# Substitutions in a minibinder against UDP-2,3-diacylglucosamine hydrolase

The binder studied here covers a mostly helical surface of UDP-2,3-diacylglucosamine hydrolase from Aromatoleum aromaticum. On this surface, aromatic and aliphatic side chains lie alongside a histidine and several other polar or charged residues. Every structure and outcome below comes from computational prediction, and binding was never measured.

Target sequence: MSALFISDLHLCEQRPVTLRAFFAFLQGPARSVQALYILGDLFEYWAGDDDATPLDNAVSDALAALAETGTSLFFLPGNRDFLLGESFARRARLRILPDPTLIDFDNEGVLLSHGDILCTDDEHYQSFRRLVRDPAWQLAFLERPLAQRKQVIEGLRFQSETAKQEKASDIMDVNAFAVETLLREHGYPTLIHGHTHRPAHHVHVVDGRSCERWVLADWHDDAPYLRWDGAGPPVALRFGAKLGT

Starting binder sequence: SLIEEIRKEAKEKLAKARERLSKLPPKLRNKASIKEVLKYAKKYAKKLEKTDDPEKVKKIKLGFMFYLEALAPYL

Backbone model:
């Protein structure tokens, strides 16, 4: 089995270089594997599947075109796009996964997450996360008129961005105990996640067992991704770098 | 003063939110996620009472509004 793993693209109209990198990635490396996993924050924000912007249509069309070549598409929600739902998923021909999701990858357990659930030191964020990931909350929110939903999201984004600037000197990463608990609860798998914007390969010893954790890079002007062909280790790669070797 | 106006407005919005939340069906009203977010809104409102620095007041108000807006679908 072969797969690619990406996250934290934060696609929006204001970052056309990232959009070009994404479309090039879908026309190149993504066609060489059996599955593509998008581990959240594909979009910078999402107000609902009825927000049919040209960007959203272009992305769904490109994903559907990739699926037609035979690549299976999977998505799990991030902290920016947790309202992405089944209408978009059908248009893009992708399957929405819960966070976390355990997959069997050539007889190895691989746990997939966005990674924000592991940032348990940020108790304020975790309370917000539990609220907005509740299906009842999402149903109530999505029943509001689109214009009202956009105003709420814009307000939340402004407040969140202001809070991040205050926290620039206090870097928030995953909590070690939360990582160990998650690994133990799912049978000591390999963990792949994004969110932290701290790409790395970690090894954790949990109950005497070595468990690997791969953190995905965020996107800017090229396409960072993790490739896994099953028998060998995963490989972190970048596609479409502006500068040559 | 502007700070006292911000404090008064926050108390009024919090009281109104608590009243509207109390009218939800029991299945929603008792959700831990709602209670947690309301707790943080209350915490920010209390910080507004204790803080006189205008720049800190602006930031604390944003934190308060963040959690209050997060509850908006239920209000």
């Amino acid at each position: 089995m072969s797969a690619l793993f990406i996250s934290d693209l934060h696609l929006c109209e204001q970052r056309p270089v990232t959009l070009r990198a994404f479309f090039a990635f879908l026309q190149g490396p993504a066609r060489s594997v059996q599955a593509l996993y998008i581990l959240g924050d594909l979009f910078e924000y999402w107000a609902g599947d009825d927000d049919a912007t040209p960007l959203d249509n272009a992305v769904s069309d490109a994903l559907a075109a990739l699926a037609e070549t035979g690549t299976s598409l999977f998505f799990l929600p991030g902290n920016r796009d947790f309202l992405l739902g089944e209408s978009f998923a059908r248009r893009a021909r992708l399957r929405i996964l819960p966070d976390p999701t355990l997959i069997d990858f050539d007889n190895e357990g691989v746990l997939l997450s966005h990674g924000d659930i592991l940032c348990t030191d940020d108790e304020h964020y975790q309370s917000f996360r539990r609220l907005v990931r509740d299906p009842a909350w999402q149903l109530a929110f999505l029943e509001r008129p689109l214009a009202q939903r956009k105003q709420v999201i814009e307000g939340l984004r402004f407040q969140s961005e202001t809070a991040k600037q205050e926290k620039a000197s206090d870097i928030m990463d995953v909590n070690a105990f939360a990582v160990e608990t998650l690994l133990r609860e799912h049978g000591y798998p390999t963990l792949i996640h994004g969110h932290t914007h701290r790409p790395a390969h970690h090894v954790h010893v949990v109950d005497g067992r070595s468990c690997e954790r791969w953190v995905l890079a965020d996107w800017h002007d090229d396409a960072p991704y993790l490739r896994w062909d099953g028998a060998g280790p995963p490989v972190a790669l970048r596609f479409g770098a502006k500068l040559g070797t | 003063s502007l700070i006292e106006e911000i404090r008064k407005e926050a108390k009024e919005k919090l009281a109104k939110a608590r009243e509207r939340l109390s009218k939800l069906p029991p299945k929603l009203r008792n959700k831990a996620s709602i209670k947690e977010v309301l707790k943080y809104a209350k915490k920010y409102a209390k910080k507004l009472e204790k803080t006189d620095d205008p720049e800190k007041v602006k930031k604390i108000k944003l934190g308060f509004m963040f959690y209050l807006e997060a509850l908006a679908p239920y209000l």

The binder has 75 residues and meets the target mainly through its third and fourth helices. Residue numbers above 75 belong to the target, and lower ones to the binder unless stated otherwise. Each design is made from and compared with the parent, the best design up to that point.

## Design 1: E to K at position 55, L to T at 62, A to S at 72

With E to K at position 55, L to T at position 62 and A to S at position 72, all in helix 4, predicted binding is improved. L62 lay against target T162, whereas the smaller, polar T62 meets Q159. Position 55 has no lasting contact in either form, and position 72 keeps its backbone hydrogen bond to R144. Threonine may suit its polar surroundings, but the three effects cannot be separated. This design becomes the parent.

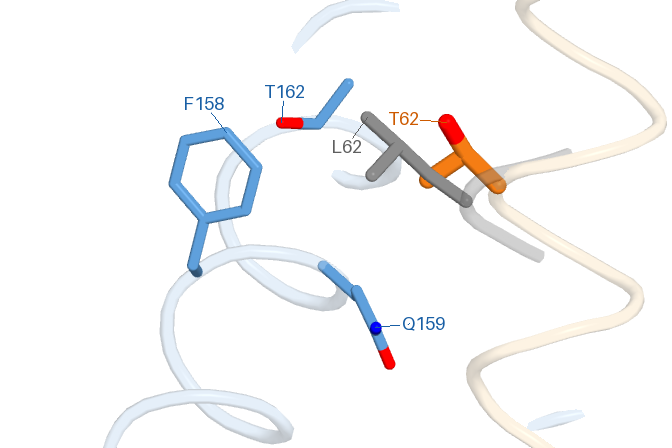
L to T at position 62, with the old side chain in gray, the new one in orange and target F158, Q159 and T162 in blue. These views use one predicted model apiece and draw its polar contacts as dashes; the text goes by what most predictions agree on, which may be fewer bonds.

## Design 2: Y to H at position 67

Changing Y to H at position 67 in helix 4 is predicted to be beneficial. Both rings touch target H124 and hydrogen bond to it, so the contacts alone do not explain the gain. Perhaps the smaller imidazole fits more easily. H67 is carried forward.

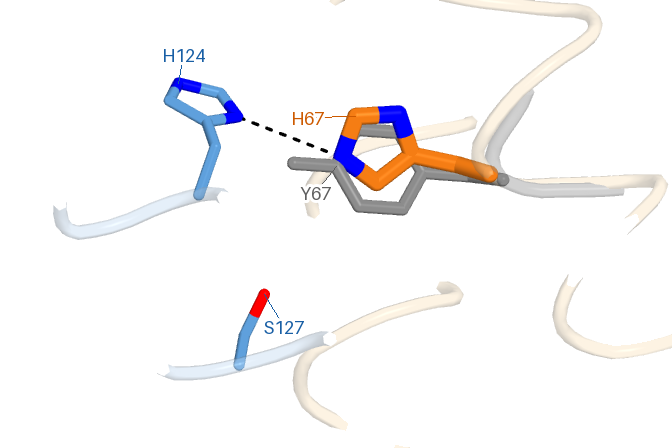
Y to H at position 67, beside target H124 and S127.

## Design 3: H to L at position 67

The modelled interaction gets weaker with H to L at position 67. Leucine still touches H124, but its side chain cannot hydrogen bond. Other contacts shift too: Y40 moves from H124 to E123, and F66 loses its backbone hydrogen bond to Q159. A polar ring seems a better partner for H124 than an aliphatic group, and the parent keeps H67.

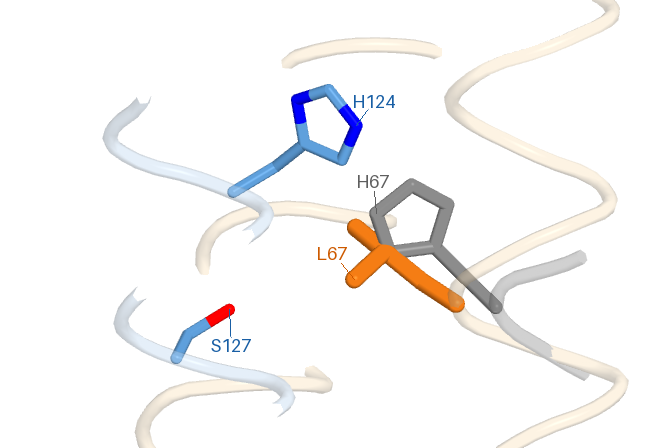
H to L at position 67, beside target H124 and S127.

## Design 4: Y to F at position 40, M to L at 65, L to Y at 68

Together, Y to F at position 40, M to L at position 65 and L to Y at position 68 are predicted to be neutral. On helix 3, F40 retains the tyrosine's contacts with H124 and S127 and adds E123, suggesting that the hydroxyl is dispensable. On helix 4, position 65 only grazes Q159 and position 68 has no regular partner, before or after. A few contacts elsewhere lapse, and the parent stands.

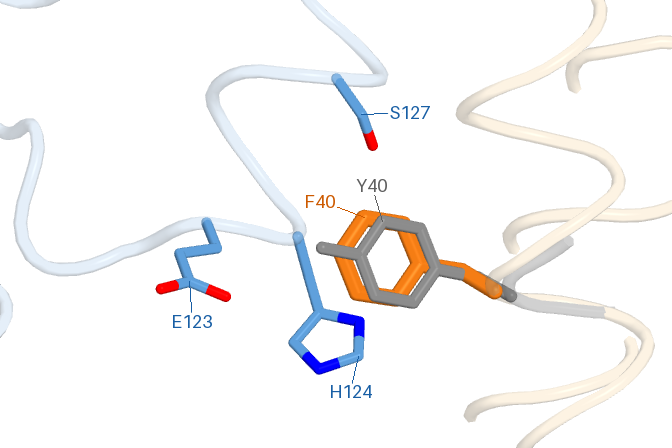
Y to F at position 40, with target E123, H124 and S127.

## Design 5: E to D at position 36

Predicted binding is unchanged by E to D at position 36 in helix 3. The shorter acid gives up contact with S127 but preserves the salt bridge to R130, which may be the more important interaction. The hydrogen bond from H67 to H124 also disappears, so that bond alone is unlikely to explain the value of histidine. E36 stays.

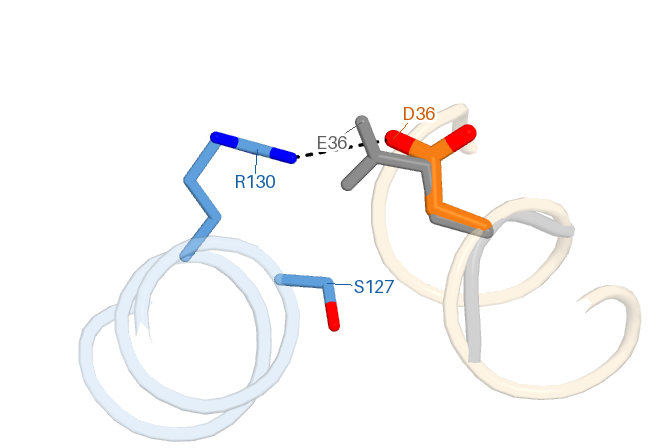
E to D at position 36, near target S127 and R130.

## Design 6: E to Q at position 36, F to T at 66, P to F at 73

Combining E to Q at position 36, F to T at position 66 and P to F at position 73 is predicted to be severely damaging. In the parent, E36 pairs with R130, F66 nestles among F128, L156 and Q159, and P73 rests on W137, A140 and F141. The binder now moves to another site, where T66 meets the target's E13, P16 and L55. Altering a charge and two hydrophobic contacts at once probably undermines the original placement, though no single substitution can be blamed. None is kept.

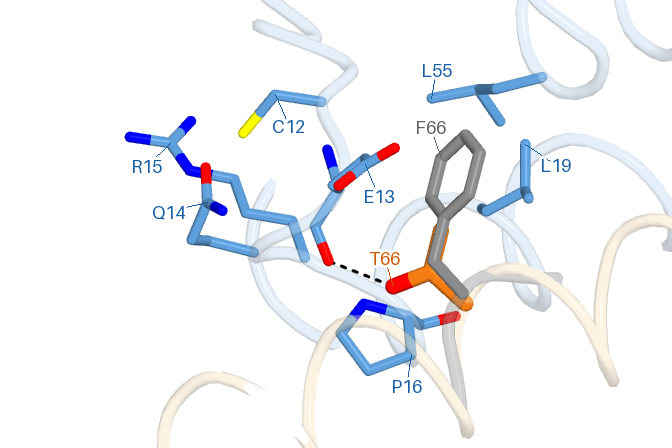
F to T at position 66, with the old binder laid onto the new pose near target E13, P16 and L55.

## Design 7: T to L at position 62, H to Y at 67, S to A at 72

A design with T to L at position 62, H to Y at position 67 and S to A at position 72 greatly underperforms the parent in silico. It restores the starting sequence except for K55, suggesting that K55 alone does not account for the earlier gains. L62 touches F158 and Q159 instead of Q159 and T162, Y67 still bonds to H124, and A72 makes a backbone hydrogen bond to R144. Elsewhere, K59 parts from E166, but such modest shifts do not readily explain so large a drop. The parent is retained.

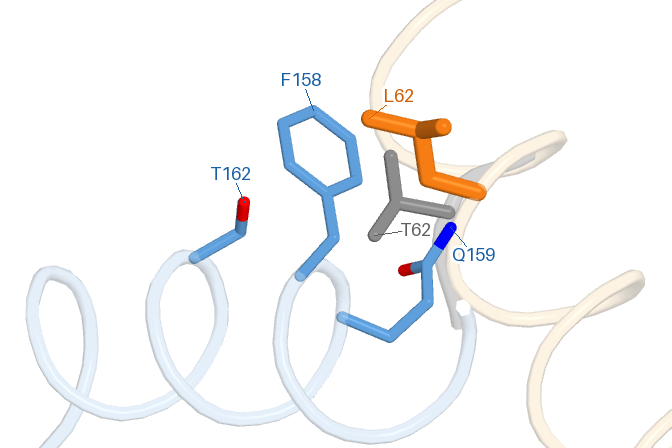
T to L at position 62, with target F158, Q159 and T162.

## Design 8: E to F at position 36

Predicted binding is sharply reduced by E to F at position 36. The binder can no longer be placed reliably, so its new contacts are unknown. Phenylalanine cannot replace the salt bridge to R130, and since aspartate is tolerated, lost charge or added bulk is the likely cause. The substitution is dropped.

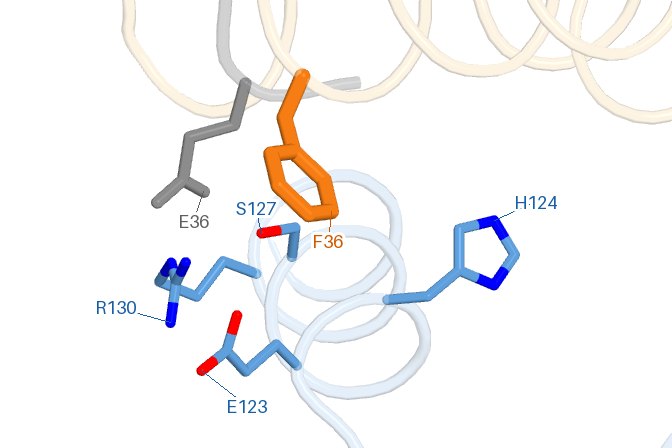
E to F at position 36, with target H124, S127 and R130.

## Design 9: T to N at position 62

Substituting T to N at position 62 is predicted to be tolerated, without gain. Threonine lies against Q159 and T162, while asparagine only brushes Q159. The threonine's contacts therefore seem to contribute little. The parent remains as it is.

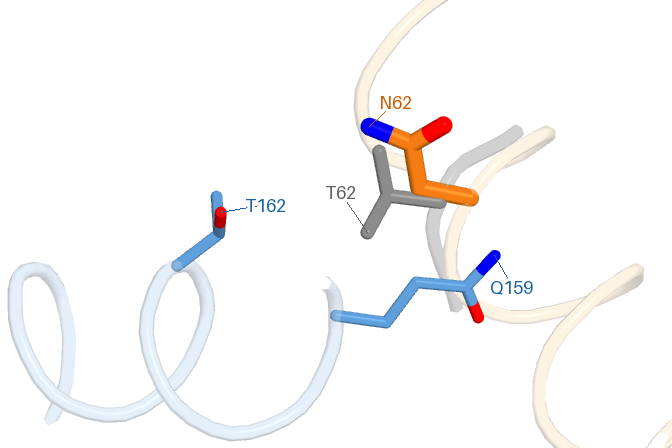
T to N at position 62, near target Q159 and T162.

## Design 10: P to E at position 73

The change of P to E at position 73, near the end of helix 4, is predicted to be strongly deleterious. No trustworthy arrangement of the complex emerges. Proline's compact ring covers the nonpolar W137, A140 and F141, where a carboxylate would probably be costly to bury. Proline may also help shape the end of the helix, and it stays.

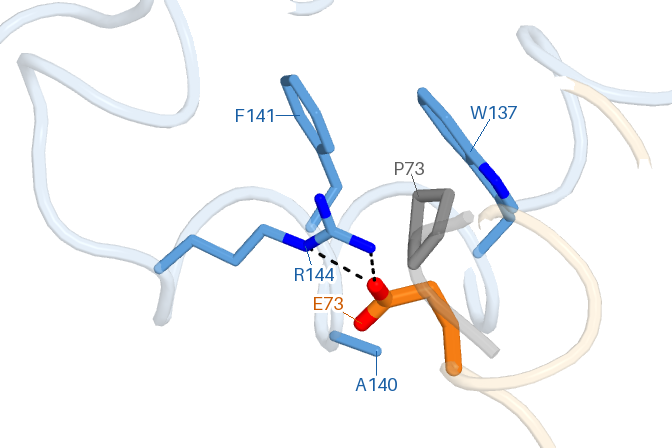
P to E at position 73, with target W137, A140, F141 and R144.

## Design 11: I to V at position 34, V to I at 37, M to I at 65

With I to V at position 34, V to I at position 37 and M to I at position 65, the modelled interaction gets much weaker. Position 34 still skims L131, and position 65 loses its faint contact with Q159. The larger I37 reaches F128 as well as S127 and L131, while K31, Y40 and Y44 lose contacts with D134, S127 and H124, respectively. Extra bulk at position 37 might displace helix 3, but that substitution is not tested alone. All three are discarded.

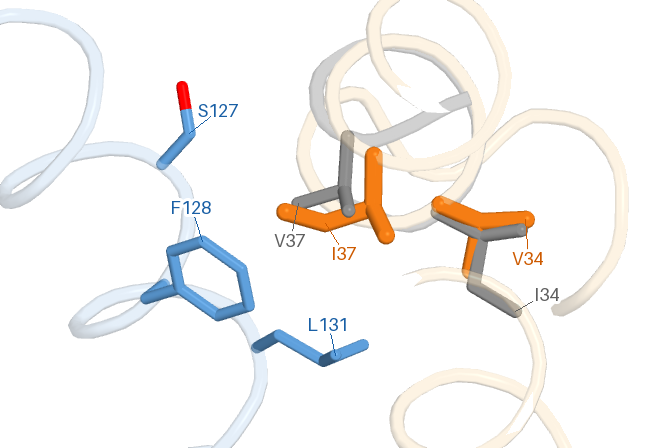
V to I at position 37 and I to V at position 34, with target S127, F128 and L131.

## Design 12: Y to F at position 40, Y to E at 44, G to L at 63

The design carrying Y to F at position 40, Y to E at position 44 and G to L at position 63 outperforms the parent in silico. All three residues gather around target H124. From helix 3, F40 and E44 maintain the tyrosines' contacts with it, and F40 adds E123. From helix 4, L63 reaches it where glycine had no side chain to offer. Enclosing H124 more fully may explain the gain, although the credit belongs to the set. This is the new parent.

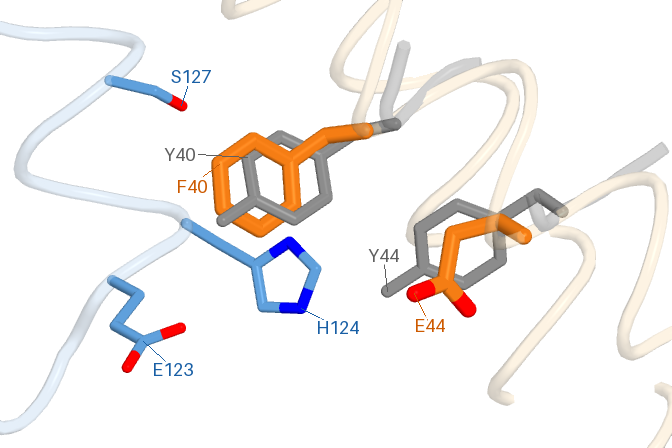
Y to F at position 40 and Y to E at position 44, with target E123, H124 and S127.

## Design 13: K to R at position 11

Exchanging K to R at position 11 leaves predicted binding unchanged. This helix 1 position keeps its positive charge, and neither side chain engages the target consistently. The substitution is not adopted.

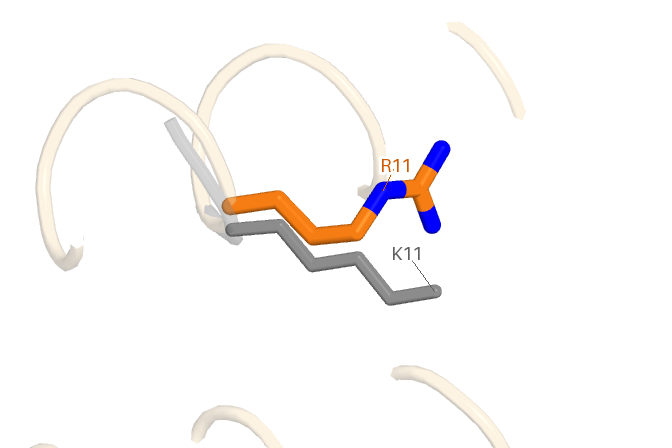
K to R at position 11, with no target residue close enough to draw.

## Design 14: L to Y at position 38

The substitution of L to Y at position 38 is predicted to be neutral. Although it lies in helix 3 next to V37, neither residue makes lasting contact with the target, which probably explains why a larger ring is accepted. The parent keeps L38.

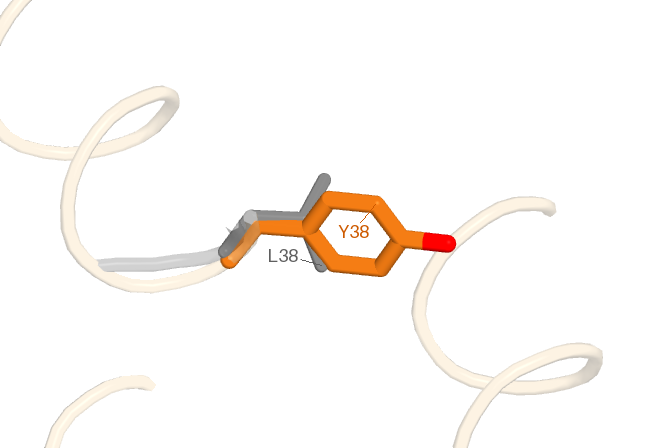
L to Y at position 38, with no target residue near enough to show.

## Design 15: T to A at position 62

Changing T to A at position 62 is predicted to be advantageous. Alanine keeps the contacts with Q159 and T162 and adds A163. Nearby, K58 now meets T162, K59 meets A163 and M65 meets Q159, although F66 loses a backbone hydrogen bond and Y74 leaves A136. A smaller side chain plausibly lets helix 4 settle closer to the target than leucine, threonine or asparagine allows. A62 joins the parent.

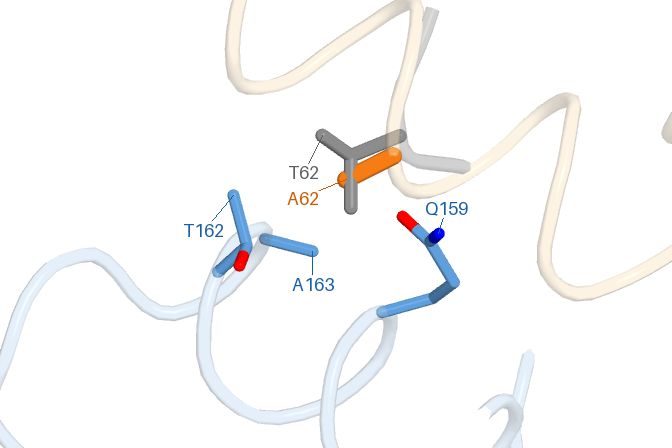
T to A at position 62, beside target Q159, T162 and A163.

## Design 16: S to E at position 72

The modelled interaction holds steady with S to E at position 72. Glutamate retains the backbone hydrogen bond to R144, adds a salt bridge to it and touches V152. The cost of taking the charges out of water may offset their attraction. S72 is retained.

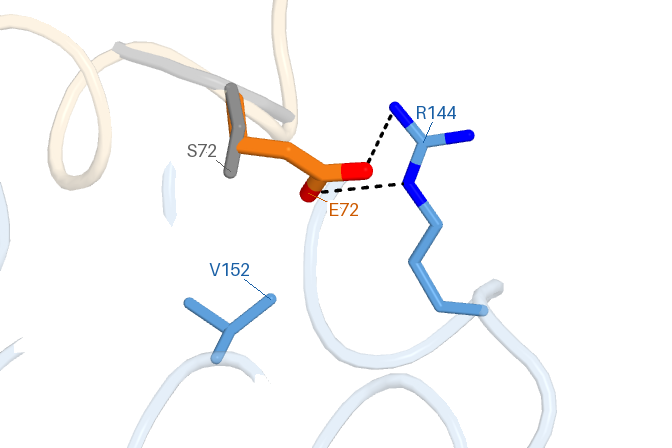
S to E at position 72, near target R144 and V152.

## Design 17: S to E at position 33

In helix 3, S to E at position 33 is predicted to be tolerated but brings no advantage. Serine touches L131, and glutamate also reaches R130, without forming a salt bridge. Elsewhere, K55 gains a salt bridge to E166 while P73 loses a backbone hydrogen bond to R144, changes that may cancel. The parent stands.

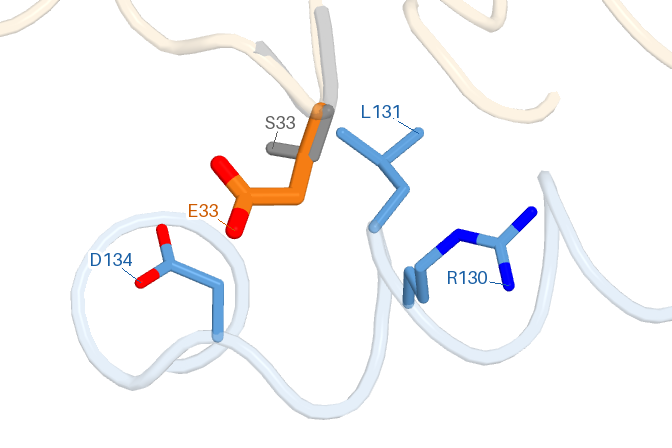
S to E at position 33, with target R130, L131 and D134.

## Design 18: I to W at position 34, E to M at 69, S to I at 72

Predicted binding is about the same after I to W at position 34, E to M at position 69 and S to I at position 72. Despite its size, W34 only grazes L131, as isoleucine did. M69 adds G155 to the existing contact with L156, and I72 touches V152 while keeping its backbone bond to R144. These additions may be balanced by losses, as L71 leaves L131 and P73 loses its bond to R144. None is carried forward.

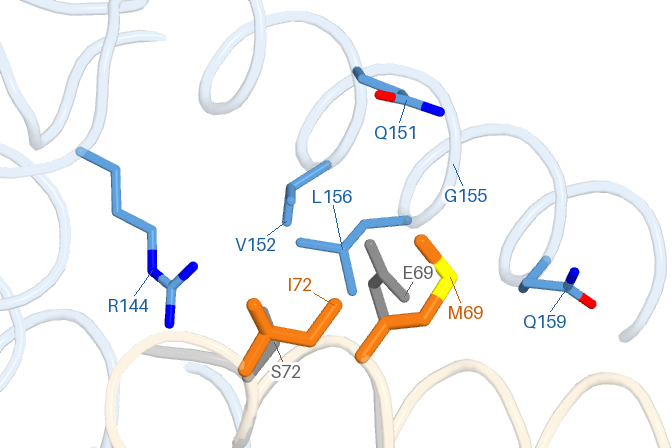
E to M at position 69 and S to I at position 72, with target R144, V152, G155 and L156.

## The resulting binder

Design 15 is the best overall and far outperforms the starting binder in silico. It carries F40, E44, K55, A62, L63, H67 and S72 in place of the original residues, and its interface is predicted with confidence.

Final binder sequence: SLIEEIRKEAKEKLAKARERLSKLPPKLRNKASIKEVLKFAKKEAKKLEKTDDPKKVKKIKALFMFHLEALSPYL

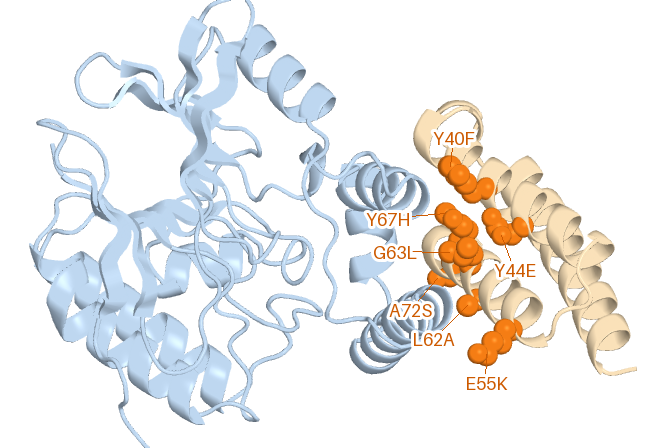
The final complex, with the target in pale blue, the binder in pale orange and side chains that differ from the start as orange spheres.

## What this target wants from a binder

The predictions favor a nonpolar center, with F66 against F128 and L156, V37 and L71 against L131, and P73 on W137, A140 and F141. Of these, only P73 is tested alone. Around target H124, they favor histidine at position 67 over tyrosine or leucine, supported by F40, E44 and L63 as a group. They also favor an acid at position 36 to pair with R130, and a small alanine at position 62 facing Q159, T162 and A163.

Positions 11, 33, 38 and 72 accept the single substitutions tried, and extra contacts do not necessarily improve predicted binding. The changes to avoid, according to the predictions, are a bulky hydrophobe in place of the acid at position 36 and a negative charge at position 73. Shrinking F66 or enlarging V37 also calls for caution, since each occurs in a combination that is predicted to be severely damaging.